Lab notebook: antibody Fv mutants against ribosomal protein uL29

An arginine with a lysine right beside it, on a helix rich in positive charge, marked the surface studied here. The target was the large ribosomal subunit protein uL29 from Pseudomonadota, and the binder was an antibody Fv, a heavy-chain and a light-chain variable domain. All structures and outcomes below were computed, not measured, so real binding could differ from what the models predicted.

Target sequence: MKASELRGKDAAGLNQELSELLKAQFSLRMQKATQQLQNTSQLKKVRKDIARVQTVLTQKANAK

Starting design: VH: QVQLQQPGAELVMPGASVKLSCKASGYTFTDYFMHWVKQRPGEGLEWIGEIFPNGSNKNDNQKFKGKATLTVDKSSSTAYMQLSSLTSEDSAVYYCARGDNDDYEIISMVYWGQGTSVTVSS VL: DIQMTQSPSSLSASLGGKVTITCKASQDIDKELAWYQHKPGKGPRLLIHYSSKLQPGIPSRFSGSGSGRDYSFSISNLEPVDIATYYCLQEHGDDTFGAGTKLELK

Computed backbone of the complex, before any changes:
Amino acid sequence: MKASELRGKDAAGLNQELSELLKAQFSLRMQKATQQLQNTSQLKKVRKDIARVQTVLTQKANAK
Amino acid sequence: QVQLQQPGAELVMPGASVKLSCKASGYTFTDYFMHWVKQRPGEGLEWIGEIFPNGSNKNDNQKFKGKATLTVDKSSSTAYMQLSSLTSEDSAVYYCARGDNDDYEIISMVYWGQGTSVTVSS
Amino acid sequence: DIQMTQSPSSLSASLGGKVTITCKASQDIDKELAWYQHKPGKGPRLLIHYSSKLQPGIPSRFSGSGSGRDYSFSISNLEPVDIATYYCLQEHGDDTFGAGTKLELK
């Protein structure tokens, strides 16, 4: 997921992306806790994408 | 501009603990991961772990479990790393570094502190 | 954990020359690899991310390539300011540095 693509979205679109990423993170954490997660790098990718969306949201709020 | 300010040196006794600080400025502290990296004299860089200040404590290198504890103080924009039960193996330079979410594929540590030299002396 | 095997451990090269450093990962890391320059007394400097993408402000004489498990980094037209230790960093899983390559001038 690219920061430039995220910057092209409005706040509503960004919050939708964040909601989807948080759902994915919860699912992956559940899979890890039950030893069903085969590729733990997915947790890192989701963790970084969440941070990226949050960063863009903050940058948009500060640019006003 | 992004700045990460670390104390230059710490002299500590074996068996003690030390809490290293990394004061961030020039950006929104809670929106970026903070990393910690170790370098012993004459050796390479070694990743210790990362913390996302606006969330629960995060991902550590298993090698440092029980040795390094990462925390933040959001109100002062400061990241901390506590090193416990110090031995000579802990004598090193410790860097803090901020990840970058601004470009699409940058997940890398872009901004670095100058490092704190920890000396564990008998 | 993903292990990185960096070669060589040291290099001696002439001004104006070219050097190449390699890193091999223990598994496919999908180009999620960075190259750092480190000089004593300073924090490391990010040169290249995502295997081949040059950071803003980094001269084009630095380059990187690779995919899968095999990655390389080159410096052409060597200058005295390039004397440093260079590290690869895999970012696919929990971060792991290569052992480093110390570059010296002849």

Binder residues are numbered sequentially along each chain. The arginine and lysine are target R47 and K48. In the starting model, heavy-chain E50 formed salt bridges with both, heavy-chain F33 lay over them and A51, and heavy-chain F52 also touched A51. Heavy-chain D31 met T55 and T58, while light-chain E91, G93 and D95 gathered around K44. Each mutant was compared with the running best, which changed only when a mutant was predicted to be better.

1. Mutant Y32T, in heavy-chain CDR-H1, was level with the starting design by the score, which stayed the running best. Y32 had made only slight contact with target Q59, and the smaller T32 had no lasting contact at all. Little was probably lost because the tyrosine had contributed little.

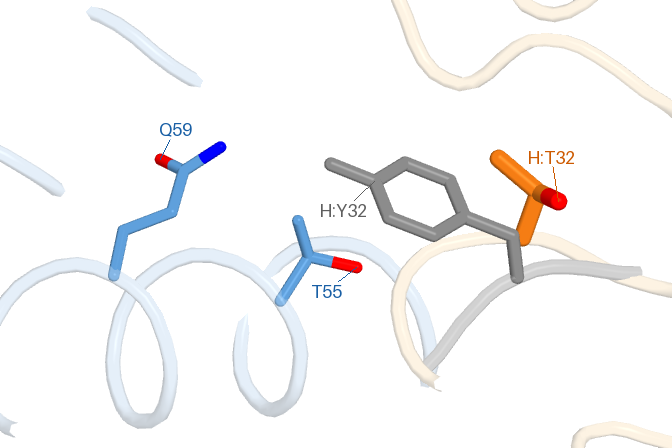
Close-up of heavy-chain Y32T, with the old side chain in gray, the new one in orange and target residues T55 and Q59 in blue. In every panel, a dashed line is a polar contact in that particular model; only those that persist from model to model count as bonds in the text.

2. Mutant E50W, in heavy-chain CDR-H2, was predicted to weaken binding, and E50 was kept. The glutamate had formed salt bridges with target R47 and K48; the model could not place W50 with any confidence. Tryptophan is bulky and carries no charge, so it could not replace those salt bridges, a likely reason for the loss.

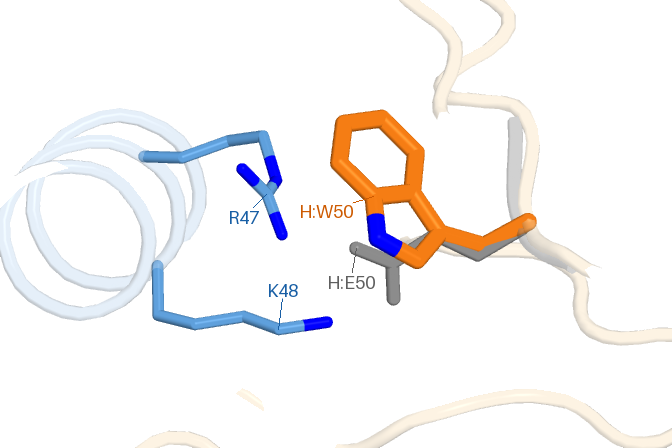
Close-up of heavy-chain E50W, laid onto the earlier design's pose, with target residues R47 and K48.

3. Mutant F52L, in heavy-chain CDR-H2, came out about even with the running best and was not carried forward. F52 had rested against target A51, whereas L52 only grazed I50. Elsewhere, N59 gained a hydrogen bond to K32 and light-chain E32 a salt bridge with K48, but D31 lost its contacts with T55. These shifts may have offset one another.

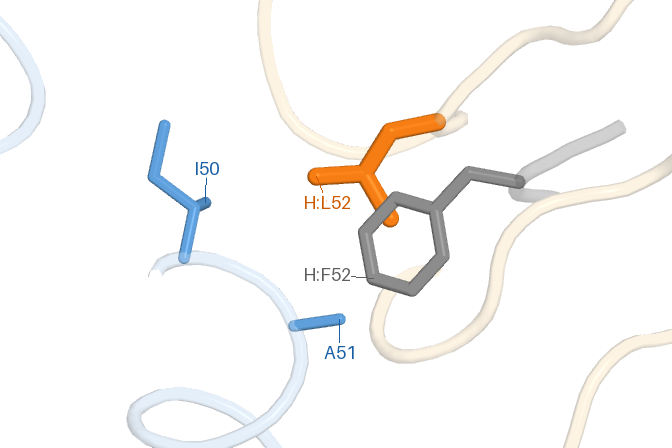
Close-up of heavy-chain F52L, with target residues I50 and A51.

4. Mutant F33N, in heavy-chain CDR-H1, was inferior by the score, so F33 stayed. The phenylalanine had covered target R47, K48 and A51; N33 had no reliable position in the model. Asparagine is smaller and polar, and it probably could not supply the same broad nonpolar contact.

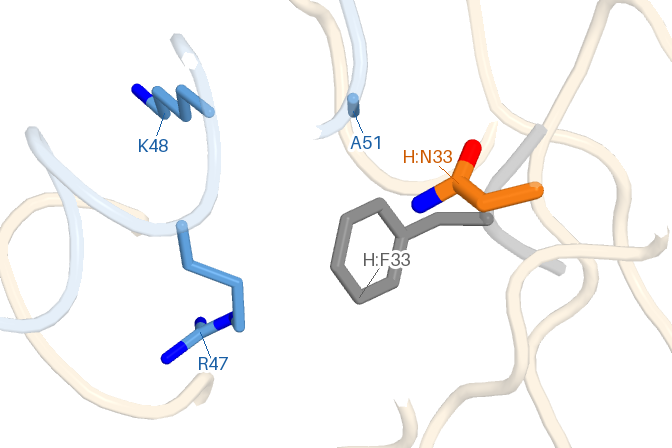
Close-up of heavy-chain F33N, with target residues R47, K48 and A51.

5. Mutant N57M, in heavy-chain CDR-H2, brought a large predicted gain and became the running best. N57 had made no steady contact with the target, while M57 lay against R47 and I50. A long, nonpolar side chain plausibly suits I50 and the carbon-rich part of the arginine. In CDR-H3, the D103 side chain also gained hydrogen bonds to the backbone of A3 and S4, so the new methionine contacts may not be the whole explanation.

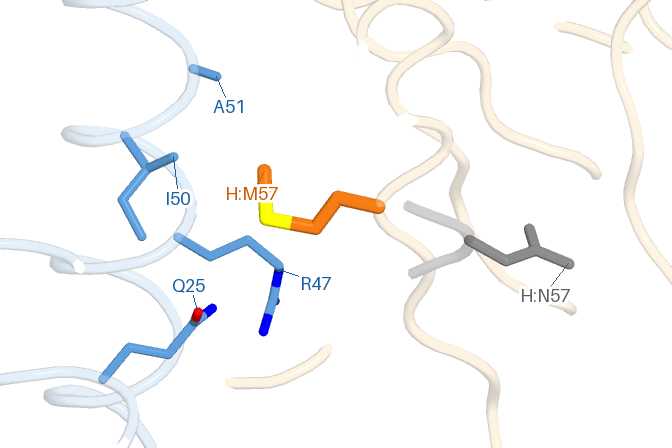
Close-up of heavy-chain N57M, with the old binder laid onto the new pose and target residues Q25, R47, I50 and A51.

6. This mutant paired two heavy-chain mutations, F52G in CDR-H2 and I106L in CDR-H3. It was far inferior by the score, and neither was carried forward. F52 had touched target A51 and Q54, and I106 had touched K48; neither replacement was placed confidently. Glycine has no side chain with which to replace the phenylalanine's contacts, but the pair did not show how much of the loss belonged to each mutation.

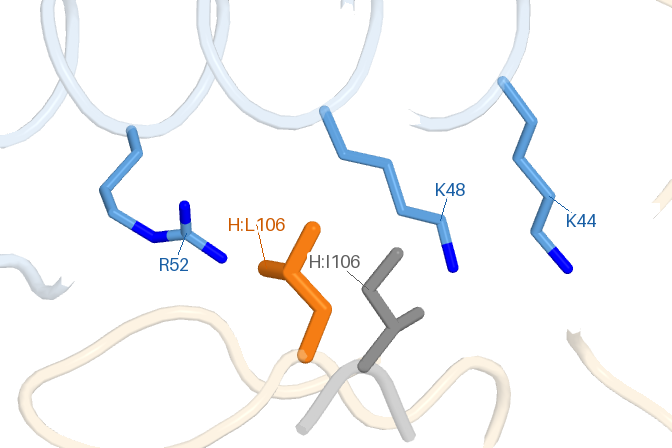
Close-up of heavy-chain I106L, with target residues K44, K48 and R52.

7. Here heavy-chain D31E, in CDR-H1, was combined with light-chain G93S, in CDR-L3. The pair was predicted to strengthen binding and became the running best. E31 still touched target T55 but exchanged the D31 backbone hydrogen bond there for a hydrogen bond to Q59. S93 kept the backbone hydrogen bond to K44 and added one to T40. Heavy-chain N101 also rearranged, its side chain now bonding to R52 and to the backbone of K48. The longer acid and the added hydroxyl may both have helped, but this mutant could not separate them.

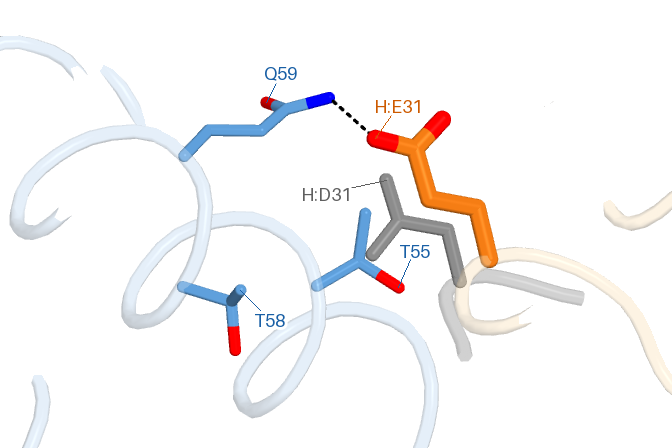
Close-up of heavy-chain D31E, with target residues T55, T58 and Q59.

8. Heavy-chain N101V, in CDR-H3, was tested together with light-chain E91T, in CDR-L3. The result was a large predicted loss, and the running best stood. N101 had bonded to target R52 and the K48 backbone, and E91 had bonded to K44 through its own backbone. Neither new residue had a dependable pose. Valine's side chain cannot form hydrogen bonds, a plausible part of the problem, though the loss could not be divided between the two mutations.

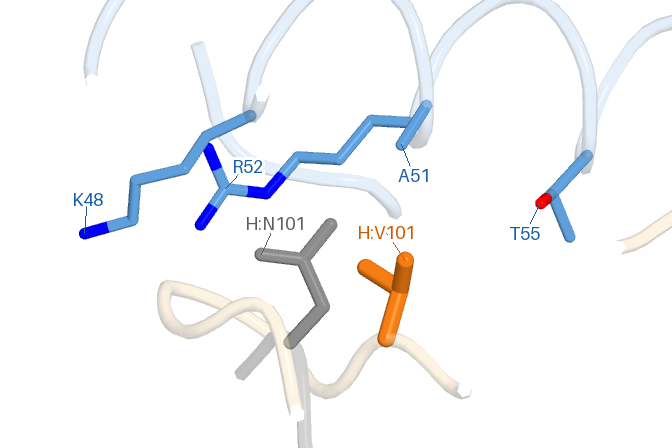
Close-up of heavy-chain N101V, with target residues K48, A51, R52 and T55.

9. Two heavy-chain CDR-H2 mutations, M57F and N59E, were made together, and the mutant was predicted to bind far more weakly. The running best was retained. F57 still touched target R47 and I50 but no longer A51. E59 gained salt bridges with K32 and R47, as its charge would suggest. N101, however, lost its side-chain contacts with R52 and the K48 backbone. The contacts did not fully account for so large a loss, nor did they show which mutation mattered more.

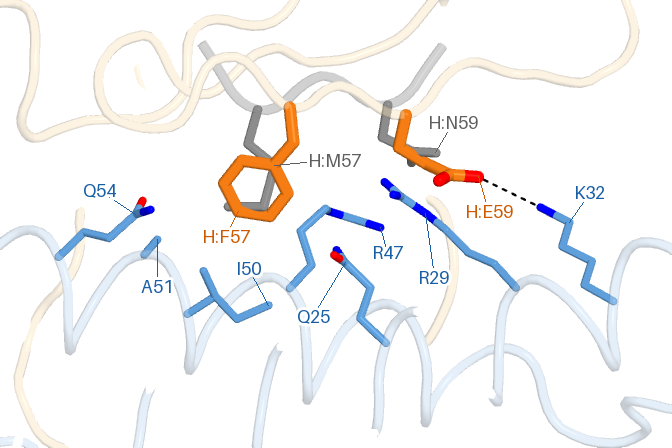
Close-up of heavy-chain M57F and N59E, with target residues Q25, R29, K32, R47, I50, A51 and Q54.

10. Mutant G55S, in heavy-chain CDR-H2, was superior by the score and became the running best. G55 had no steady contact with the target, while S55 formed a hydrogen bond to Q54. Nearby heavy-chain N54 also came to rest against Q54, and light-chain D94 gained a salt bridge with K32. A small polar side chain facing a polar glutamine offers a reasonable explanation for at least part of the gain.

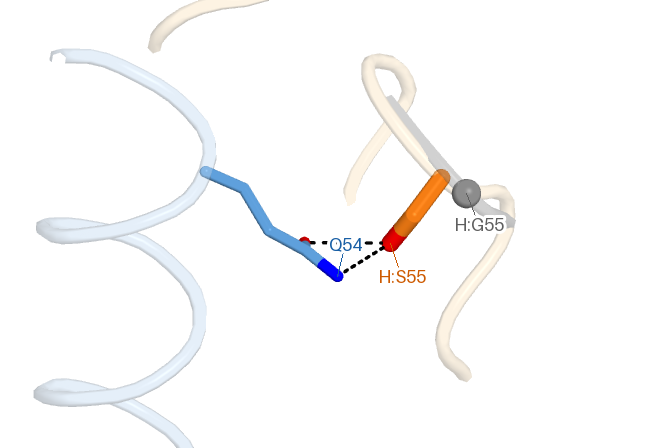
Close-up of heavy-chain G55S, with target residue Q54.

11. Mutant N101G, in heavy-chain CDR-H3, scored much the same as the running best, which was kept. N101 had contacted target K48 and R52, and G101 contacted neither steadily. Meanwhile D100 formed a salt bridge with K48 and D102 one with R7, while D103 lost its contacts with K2 and A3. The new acidic contacts may have made up for those that disappeared.

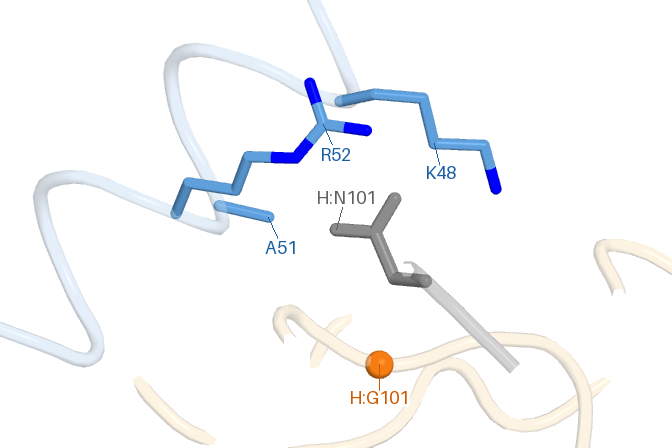
Close-up of heavy-chain N101G, with target residues K48, A51 and R52.

12. Mutant N59S, in heavy-chain CDR-H2, made no clear predicted difference and was not adopted. N59 had lain against target R47; S59 did the same and added a hydrogen bond to it. Light-chain D94 lost its salt bridge with K32, which may have cancelled any benefit.

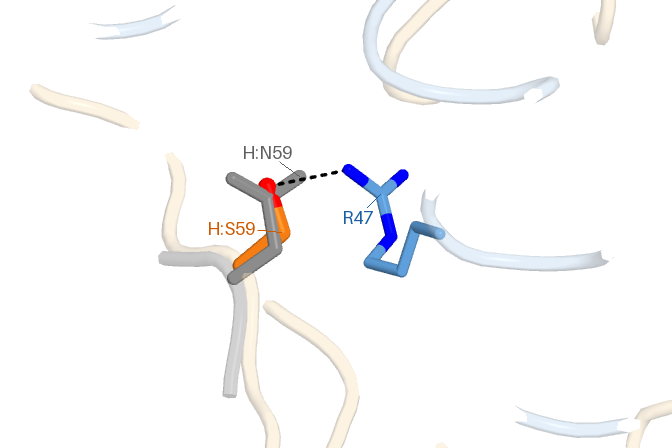
Close-up of heavy-chain N59S, with target residue R47.

13. Mutant N101E, in heavy-chain CDR-H3, was roughly equal to the running best, and N101 remained. The asparagine's contacts with target K48 and R52 gave way to a single salt bridge between E101 and K48. One charged contact may have compensated for several polar ones.

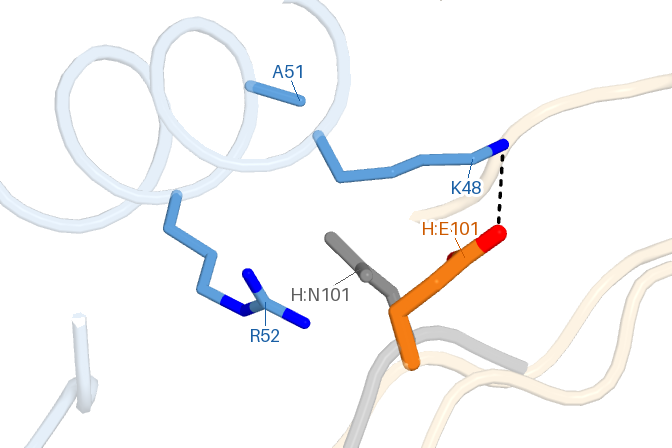
Close-up of heavy-chain N101E, with target residues K48, A51 and R52.

14. Heavy-chain N101E was made again, this time with light-chain S93G in CDR-L3, and the pair was also about level with the running best, which did not change. E101 again formed a salt bridge with target K48. G93 lost the serine's contacts with T40 but kept the backbone hydrogen bond to K44. Since N101E alone had scored similarly, the S93 side chain seemed to add little, at least beside E101.

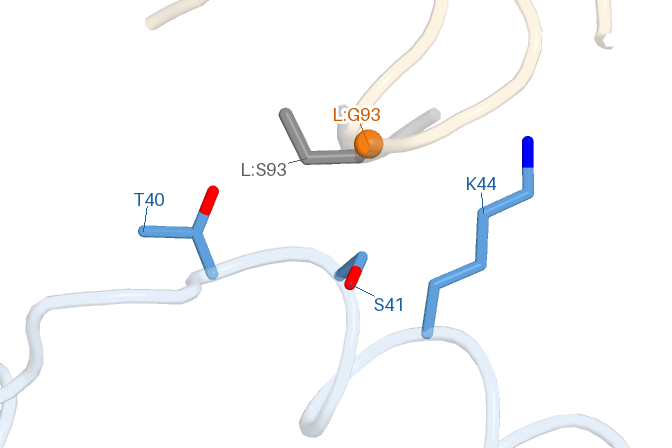
Close-up of light-chain S93G, with target residues T40, S41 and K44.

15. Mutant I106Q, in heavy-chain CDR-H3, gave no clear predicted change and was set aside. I106 had touched target K48, while Q106 had no steady contact. Several neighbors also shifted: N54 moved off Q54, and S108 lost its hydrogen bond to K44. The small effect suggests that the isoleucine's contact was not essential.

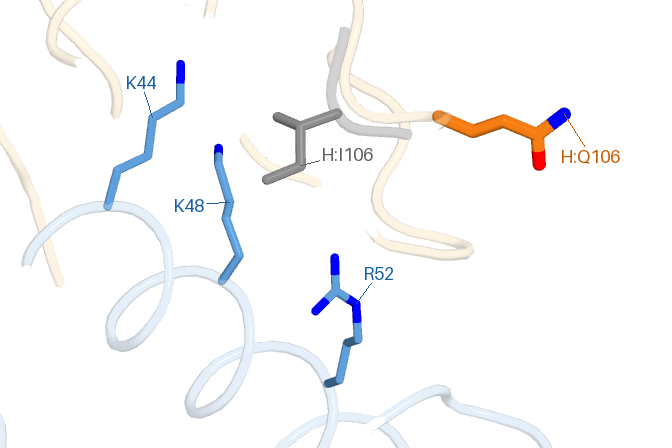
Close-up of heavy-chain I106Q, with target residues K44, K48 and R52.

16. Mutant Y104R, in heavy-chain CDR-H3, was on a par with the running best and did not replace it. Both Y104 and R104 lay against target K2. Arginine and lysine are both positively charged, so no attraction of charge was expected, but the retained contact may explain why little changed.

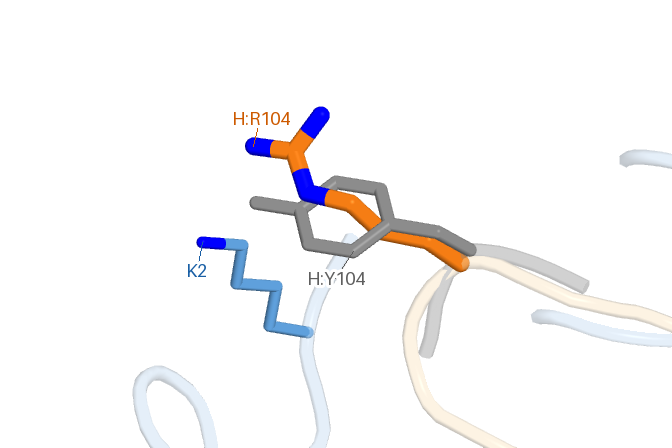
Close-up of heavy-chain Y104R, with target residue K2.

The overall best was therefore the G55S mutant, which carried heavy-chain D31E, G55S and N57M with light-chain G93S. It was predicted to be far better than the starting design.

Best design: VH: QVQLQQPGAELVMPGASVKLSCKASGYTFTEYFMHWVKQRPGEGLEWIGEIFPNSSMKNDNQKFKGKATLTVDKSSSTAYMQLSSLTSEDSAVYYCARGDNDDYEIISMVYWGQGTSVTVSS VL: DIQMTQSPSSLSASLGGKVTITCKASQDIDKELAWYQHKPGKGPRLLIHYSSKLQPGIPSRFSGSGSGRDYSFSISNLEPVDIATYYCLQEHSDDTFGAGTKLELK

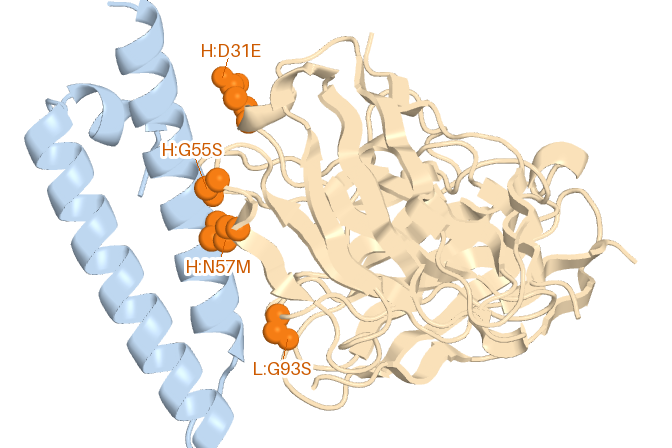
The whole final complex, with the target in pale blue, the binder in pale orange and the side chains that differ from the start as orange spheres.

What this target wants from a binder, as far as the predictions go, is acid and nonpolar surface together around R47 and K48. They favored keeping a glutamate at heavy-chain 50 for its salt bridges and an aromatic phenylalanine at 33 for its broad contact. At 57, a long, flexible, nonpolar methionine reaching R47, I50 and A51 was strongly favored over asparagine; phenylalanine there remains doubtful, because it was tried only alongside N59E. A small polar serine at 55 suited Q54.

Other positions were more forgiving. At heavy-chain 52, leucine served about as well as phenylalanine, but glycine appeared only in a pair that fared badly. At 101, asparagine, glycine and glutamate scored alike; valine is best avoided for now, though its partner E91T may have caused the harm. Heavy-chain 32, 104 and 106 tolerated the single changes tried, as 59 tolerated serine. Glutamate at 31 is a reasonable choice for reaching Q59, but its benefit was never separated from that of light-chain S93, which itself looked optional. The predictions advise against giving up the acid at 50 or the aromatic ring at 33, and against assuming that an added salt bridge will bring a gain, since N59E formed two in a mutant that did far worse.